A glutamine on a loop of the target, flanked by valines and a threonine, sat in the middle of our binding site. The target was a reactive intermediate/imine deaminase from Bacteria candidate phyla, and the binder was a 120-residue nanobody. Every structure and outcome I describe came from computer prediction, with nothing measured at the bench.

Here was the target: MRPEIVFTKAAPKTGFSEGQESPIAQGVKCGDFVFVSGQGPLDPVTRQVVSDDLAEQTRVTLDNVNKVLEAAGTSLANVVKVGVFLRDMKDFDTFNRVFREYFKGVQPARTTVEAAAPRQGVNVEIDAIAWVPR

And here was the starting nanobody: EVQLVESGGGLVKPGGSLRLSCAASGFTFSKYIMAWFRQAPGKEREFVSAISPGDRTNYADSVKGRFTISRDNAKNSLYLQMNSLRAEDTAVYYCAATRYLPSGTWDTYWGQGTLVTVSS

Folding the sequences together gives this model.
């Protein structure tokens, strides 16, 4: 099957540079799966970071991932793999509490690492792979 | 009732300055991300600048170094100081307020706009 680009205005645009076409999609649907590019804790309209609160950043980030999943015909309930990038691993317990709430009964595979975000104030970034039910 | 009322627009020569104001009411101003957008004739509305409740600022590349956003939570007011104005800055400028809600949605309000014309 050919890859299909997933786009929604309900989630932040990809890329950093204004006036340039982004080299990456919000998501790519291929076969029975959708691959979601890393999302941050951004308002899709203003592109401002929601707050400095890590729990709130995690909620917004996961909601942004879910908006892309919904545009692909699936949801967080069907996620099989998650990549998590935390600016500071001191925030792991706070991140993980929110993660538990969002993925209760799902148990996706996960990698979590400490990494600097490309944008100031972003303390969590999350990507995902989900299956797309027929 | 939420209201955002812009003022301070007008006609100014290239290289000049203007200060826009946005008076807000009907919501807890200090909890909202405040922003300026602009729309030139025949173009889509574009982002200009935003300021978070924690006073983090962000600017479109086209205005960095020339425009300064600020807020006064005691006066429920948002400001945009525009210096070194260019013809390309001619647009209707809109105030916006947005906040993330526990429901997982964004609560967003828009003002009516104020016209800025930069012309010889």
């Amino acid at each position: 099957m050919r890859p299909e680009i997933v786009f929604t205005k309900a989630a932040p645009k990809t890329g950093f540079s204004e006036g340039q076409e982004s080299p990456i999609a919000q998501g790519v649907k291929c076969g029975d799966f959708v691959f979601v590019s890393g999302q941050g804790p951004l308002d899709p309209v203003t592109r401002q970071v929601v707050s400095d609160d890590l729990a709130e950043q995690t909620r917004v980030t996961l909601d942004n991932v879910n908006k892309v999943l919904e545009a692909a015909g699936t949801s967080l309930a069907n996620v099989v793999k998650v990549g998590v990038f935390l600016r500071d691993m001191k925030d792991f317990d706070t991140f993980n509490r929110v993660f538990r709430e969002y993925f209760k009964g799902v148990q996706p595979a996960r990698t979590t690492v400490e990494a600097a975000a490309p944008r100031q104030g972003v303390n969590v970034e999350i990507d995902a792979i989900a299956w797309v039910p027929r | 009732e939420v209201q955002l009322v812009e003022s301070g627009g007008g006609l100014v020569k290239p290289g000049g300055s203007l200060r826009l104001s946005c008076a807000a009411s009907g919501f807890t101003f200090s909890k909202y991300i405040m922003a300026w957008f602009r729309q030139a004739p025949g173009k889509e509305r574009e982002f200009v600048s935003a300021i978070s409740p924690g006073d983090r600022t962000n600017y479109a590349d086209s205005v960095k170094g020339r425009f300064t956003i600020s807020r006064d939570n005691a006066k429920n007011s948002l400001y945009l100081q525009m210096n070194s104005l260019r013809a390309e800055d001619t647009a209707v400028y809109y105030c916006a307020a947005t906040r993330y809600l526990p429901s997982g949605t964004w609560d967003t309000y828009w003002g009516q706009g104020t016209l800025v014309t930069v012309s010889s």

Numbered sequentially along each chain, rather than by an antibody scheme, that glutamine was target Q48. Binder I33 in CDR1 and A50 in CDR2 rested against it, while framework F37 covered target V45 and T46. In CDR2, R56 formed a salt bridge with target D52. In CDR3, Y100 lay against target V50 and V60 and hydrogen-bonded to D63, and W106 touched target L42, D43, P44 and V50. A script made each candidate from the best design so far, which I call the parent sequence.

In the first candidate, I33V/N58F, predicted binding was weaker than in the parent sequence. Binder I33 had leaned on target Q48, and N58 in CDR2 had only grazed target R47 and Q48. The candidate could not be placed reliably, so I could not say whether the shorter side chain or the new ring was responsible.

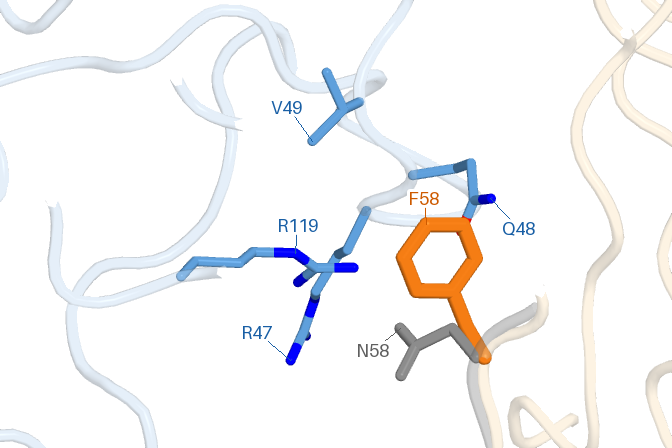
N58F is overlaid on the earlier design's pose near target R47, Q48, V49 and R119, with the old side chain gray, the new one orange and target residues blue. Dashes in these pictures mark polar contacts in a single prediction; the description keeps to bonds found in a majority of the models.

After A50L/I51S, modelled binding moved downward. Of these CDR2 residues, A50 had touched target Q48, while I51 had no lasting target contact. No dependable pose emerged. Leucine may have crowded the glutamine, or serine may have loosened the nanobody's own packing.

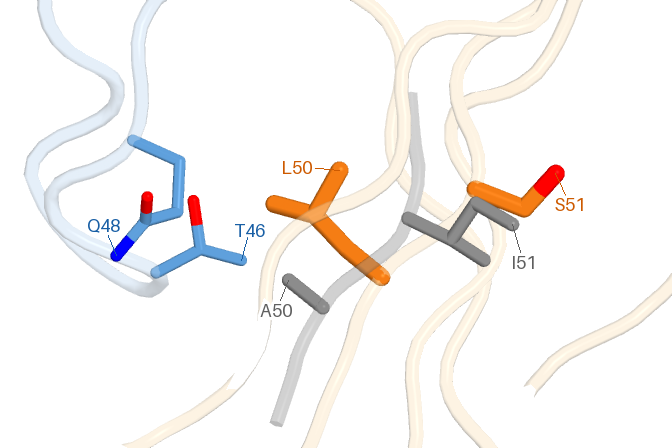
A50L/I51S is shown with target T46 and Q48.

Following A50P, the complex showed impaired predicted binding. The alanine's contact with target Q48 gave way to an uncertain pose. Proline restricts the backbone and lacks an amide hydrogen, so it may have distorted the strand facing the glutamine.

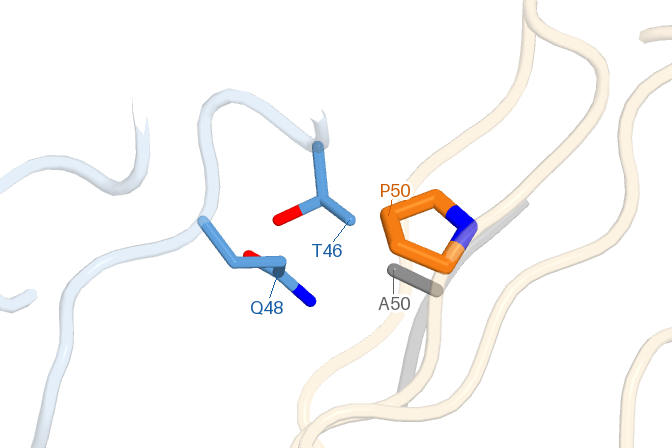
A50P appears beside target T46 and Q48.

For I33M/N58D/Y100R, the prediction was a gain of affinity. Binder M33 reached target T46 as well as Q48, and D58 hydrogen-bonded to Q48. In CDR3, R100 traded the tyrosine's hydrogen bond and V50 contact for salt bridges with target E56 and D63, still lying against V60. A long, positive side chain plausibly suited that acidic helix, although no replacement was tested alone.

Elsewhere, binder E44 paired with target K13 and binder S62 hydrogen-bonded to target E18, while binder E46 came near that like-charged glutamate and W106 left target L42. This candidate became the parent sequence.

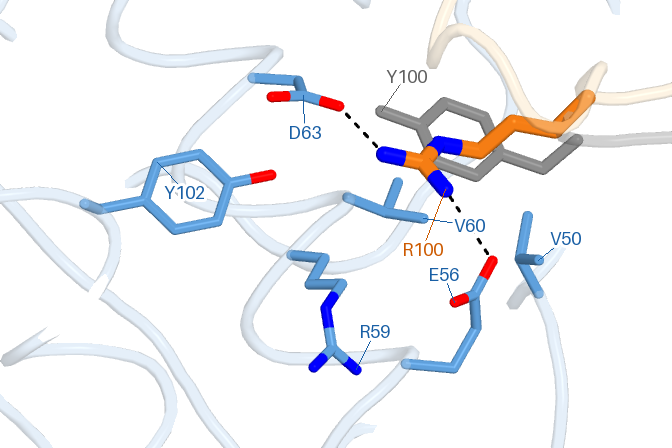
Y100R is shown among target V50, E56, R59, V60, D63 and Y102.

In the M33Y/A50Q/D58Y candidate, the computed hold on the target was far weaker than in the parent sequence. All three binder positions had touched target Q48, and all became bulkier. Crowding seemed likely, but there was no trustworthy pose to confirm it.

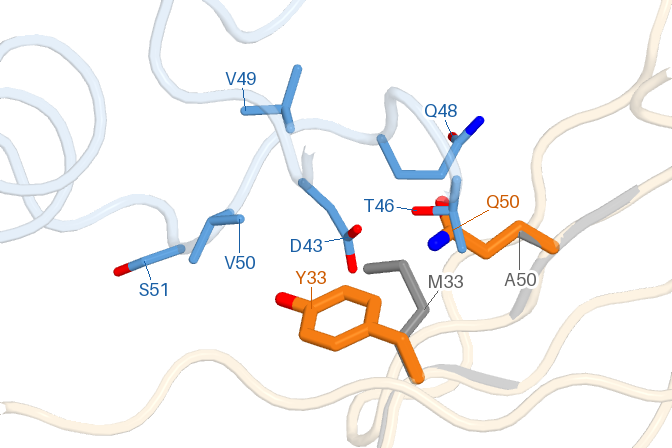
M33Y/A50Q is overlaid on the earlier design's pose near target D43, T46, Q48, V49, V50 and S51.

With A50T, predicted binding fell. Threonine still touched target Q48, but binder M33 and D58 no longer nestled against it, and binder S62 lost its hydrogen bond to target E18. Even a modest branched side chain apparently disturbed its neighbours' fit around the glutamine.

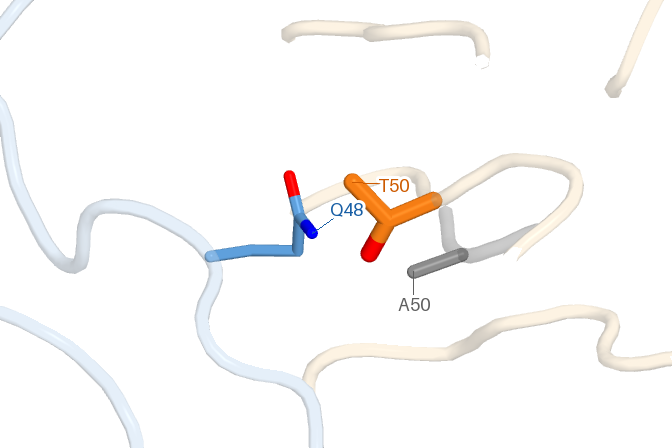
A50T appears next to target Q48.

Following R100W, the modelled complex showed severely impaired binding. The binder's arginine had bridged to target E56 and D63, whereas the tryptophan candidate found no convincing placement. Because this replacement came alone, it suggested that the helix preferred a flexible positive charge to a large neutral ring.

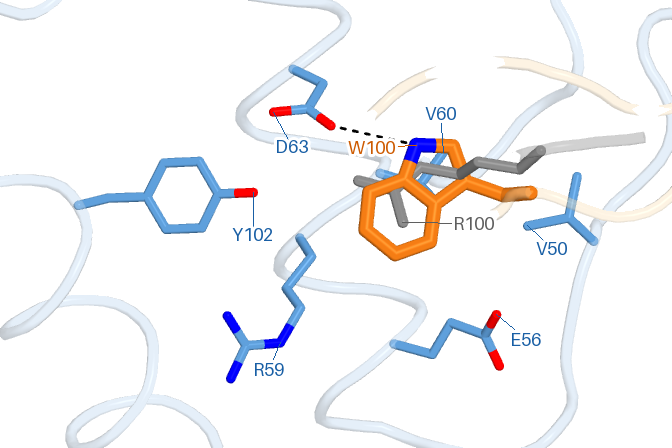
R100W is shown with target V50, E56, R59, V60, D63 and Y102.

For R56H/T98Q/R100F, the predicted outcome was a large loss of affinity. Binder R56 had paired with target D52, and R100 with target E56 and D63. T98 in CDR3 had hydrogen-bonded to target D43 and touched V45. The new pose was unreliable. Removing both arginines from an acidic surface was a plausible cause, though I could not separate the three replacements.

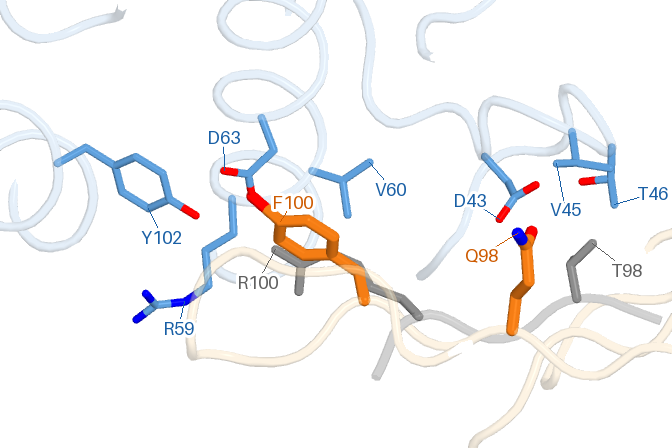
T98Q/R100F appears with target residues including D43, V45, V60 and D63.

In the A50I/W106R candidate, binding was expected to be much weaker than in the parent sequence. Binder W106 had spread its ring over target D43, P44 and V50, and A50 had adjoined target Q48. With no credible pose, I could only infer that a charge on that largely nonpolar patch, bulk beside the glutamine, or both had interfered.

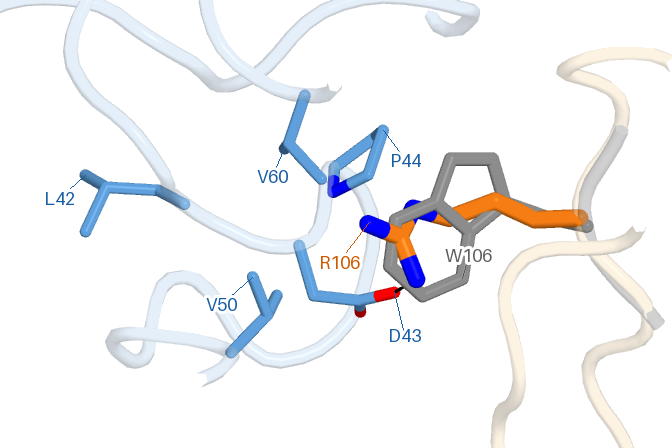
W106R is shown against target L42, D43, P44, V50 and V60.

After S52T/T108V, modelled binding moved upward. In CDR2, T52 brushed target V49 and V50, where serine had made no steady contact. In CDR3, V108 kept the threonine's contact with target V45 but offered a methyl in place of a hydroxyl, perhaps a better match for a greasy neighbour. Either replacement could have mattered.

The surrounding contacts also shifted. Binder M33 reached target D43, F47 met target T46, and R56 hydrogen-bonded to the backbone of target Q120. Binder E46 moved away from target E18, while E44 lost target K13 and A50 lost target Q48. Both replacements entered the parent sequence.

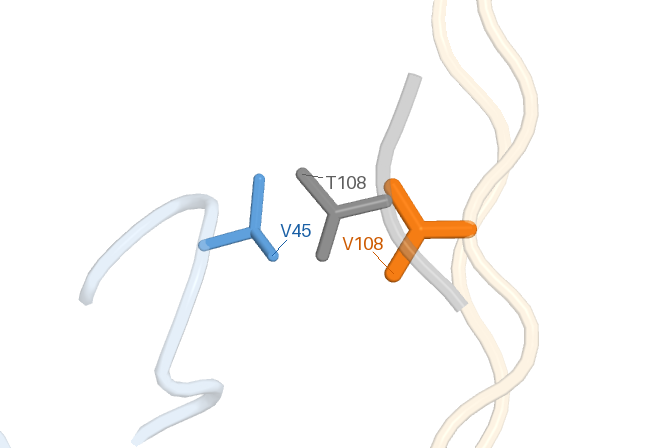
T108V appears beside target V45.

Following R56H, the complex showed poorer predicted binding. The binder's arginine had reached the backbone of target Q120, whereas histidine merely skimmed target D52. Binder A50 regained contact with target Q48 and D58 hydrogen-bonded to it, evidently without compensating. Histidine, shorter and mostly neutral, probably lacked the reach and charge for this spot.

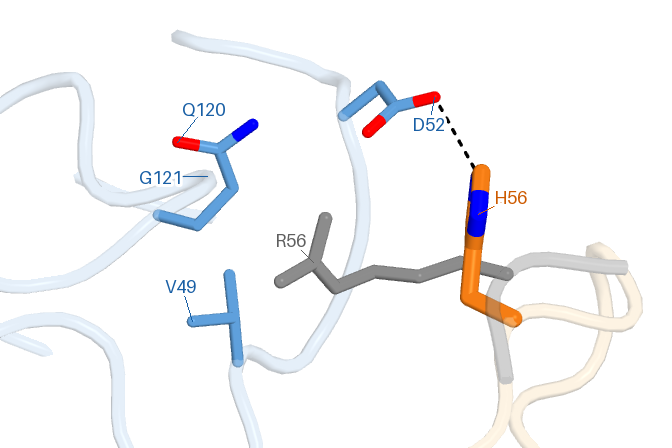
R56H is shown with target V49, D52, Q120 and G121.

For D58E/G104D/W106Y, the prediction was a loss of affinity. Binder E58 stayed against target Q48. In CDR3, G104 had only grazed target D63, and aspartate now put a negative charge beside it. Y106 kept target P44 and hydrogen-bonded to D63, but gave up the tryptophan's contacts with target D43 and V60. Repulsion and the smaller ring were both reasonable suspects.

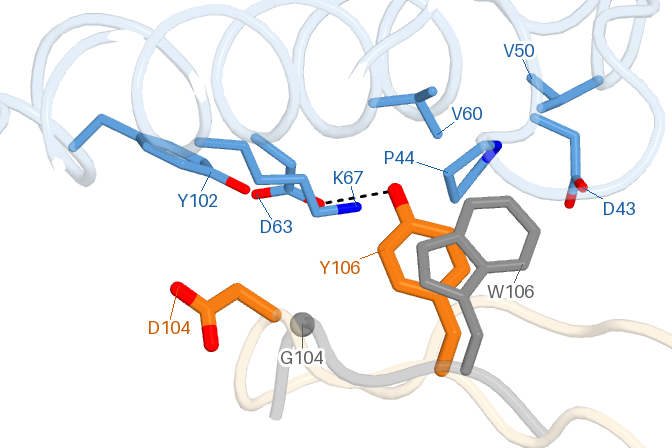
G104D/W106Y appears among target residues including D43, P44, V60 and D63.

In the M33L/D58N candidate, the modelled association was weaker than in the parent sequence. Binder M33 had spanned target D43, T46, Q48 and V50, while leucine kept only T46 and V50. Binder N58 stayed on target Q48 and added a hydrogen bond, and R56 switched from target Q120 to D52. Leucine's shorter reach may have been the cost, though the lost charge at position 58 could also have contributed.

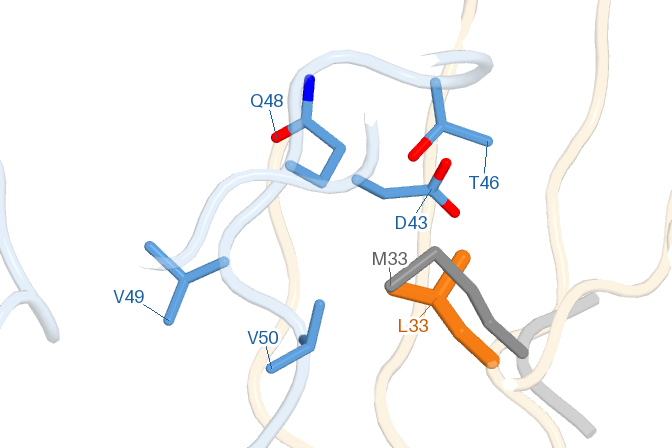
M33L is shown with target D43, T46, Q48, V49 and V50.

With T105N, predicted binding rose. This CDR3 threonine had made no consistent target contact, but asparagine hydrogen-bonded to K67 on the target helix, probably because its amide oxygen extended far enough to meet the lysine. Binder R56 also recovered its salt bridge with target D52. This candidate became the parent sequence.

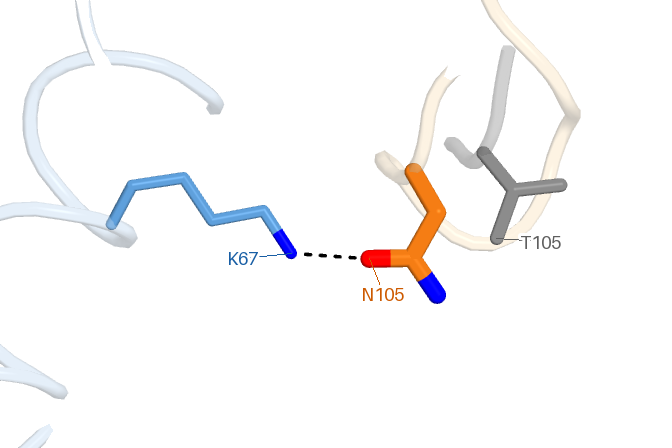
T105N appears next to target K67.

Following D55G, the complex showed essentially unchanged predicted binding. Neither aspartate nor glycine at this CDR2 position engaged the target steadily, which fitted the result, and the parent sequence kept D55.

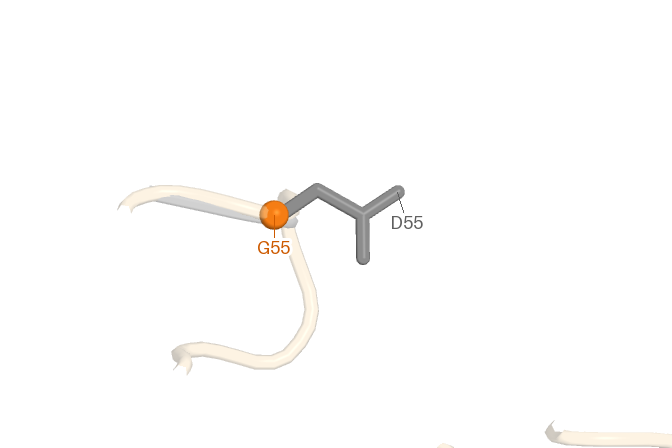
D55G is shown with no target residue close enough to draw.

The best design, then, carried I33M/S52T/N58D/Y100R/T105N/T108V. Its interface was modelled with confidence, and it was predicted to bind far better than the starting nanobody.

Here was its sequence: EVQLVESGGGLVKPGGSLRLSCAASGFTFSKYMMAWFRQAPGKEREFVSAITPGDRTDYADSVKGRFTISRDNAKNSLYLQMNSLRAEDTAVYYCAATRRLPSGNWDVYWGQGTLVTVSS

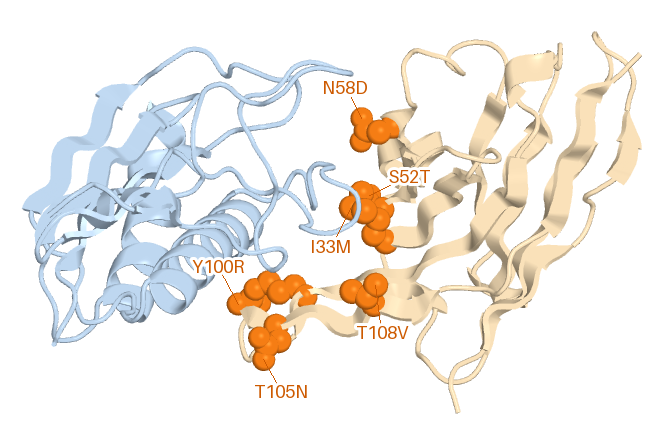
The whole final complex is shown with the target pale blue, the binder pale orange and the side chains that differ from the start as orange spheres.

So what did this target want from a binder? Along its helix, the predictions favored arginine at binder position 100, which ended up paired with target D63, lying along R59 and V60 and hydrogen-bonded to nearby Y102. They also favored a hydrogen-bond acceptor at binder 105 for target K67, and another arginine at binder 56, long enough to reach target D52 and the Q120 backbone.

Around target Q48, they favored a flexible methionine at binder 33, a small alanine at 50 and aspartate at 58, although positions 33 and 58 were never changed alone. The rest of that loop took mostly nonpolar cover: binder F37, V108 and W110 on target V45, binder F47 on target T46, and the broad ring of W106 over target P44 and V50. Binder T98 supplied a hydrogen bond to target D43.

The predictions argued against larger residues or proline at binder 50, and against trading either arginine for a ring. Less directly, since these replacements came in groups, they discouraged bulk around target Q48, an acid beside target D63, and giving up the binder's tryptophan at 106.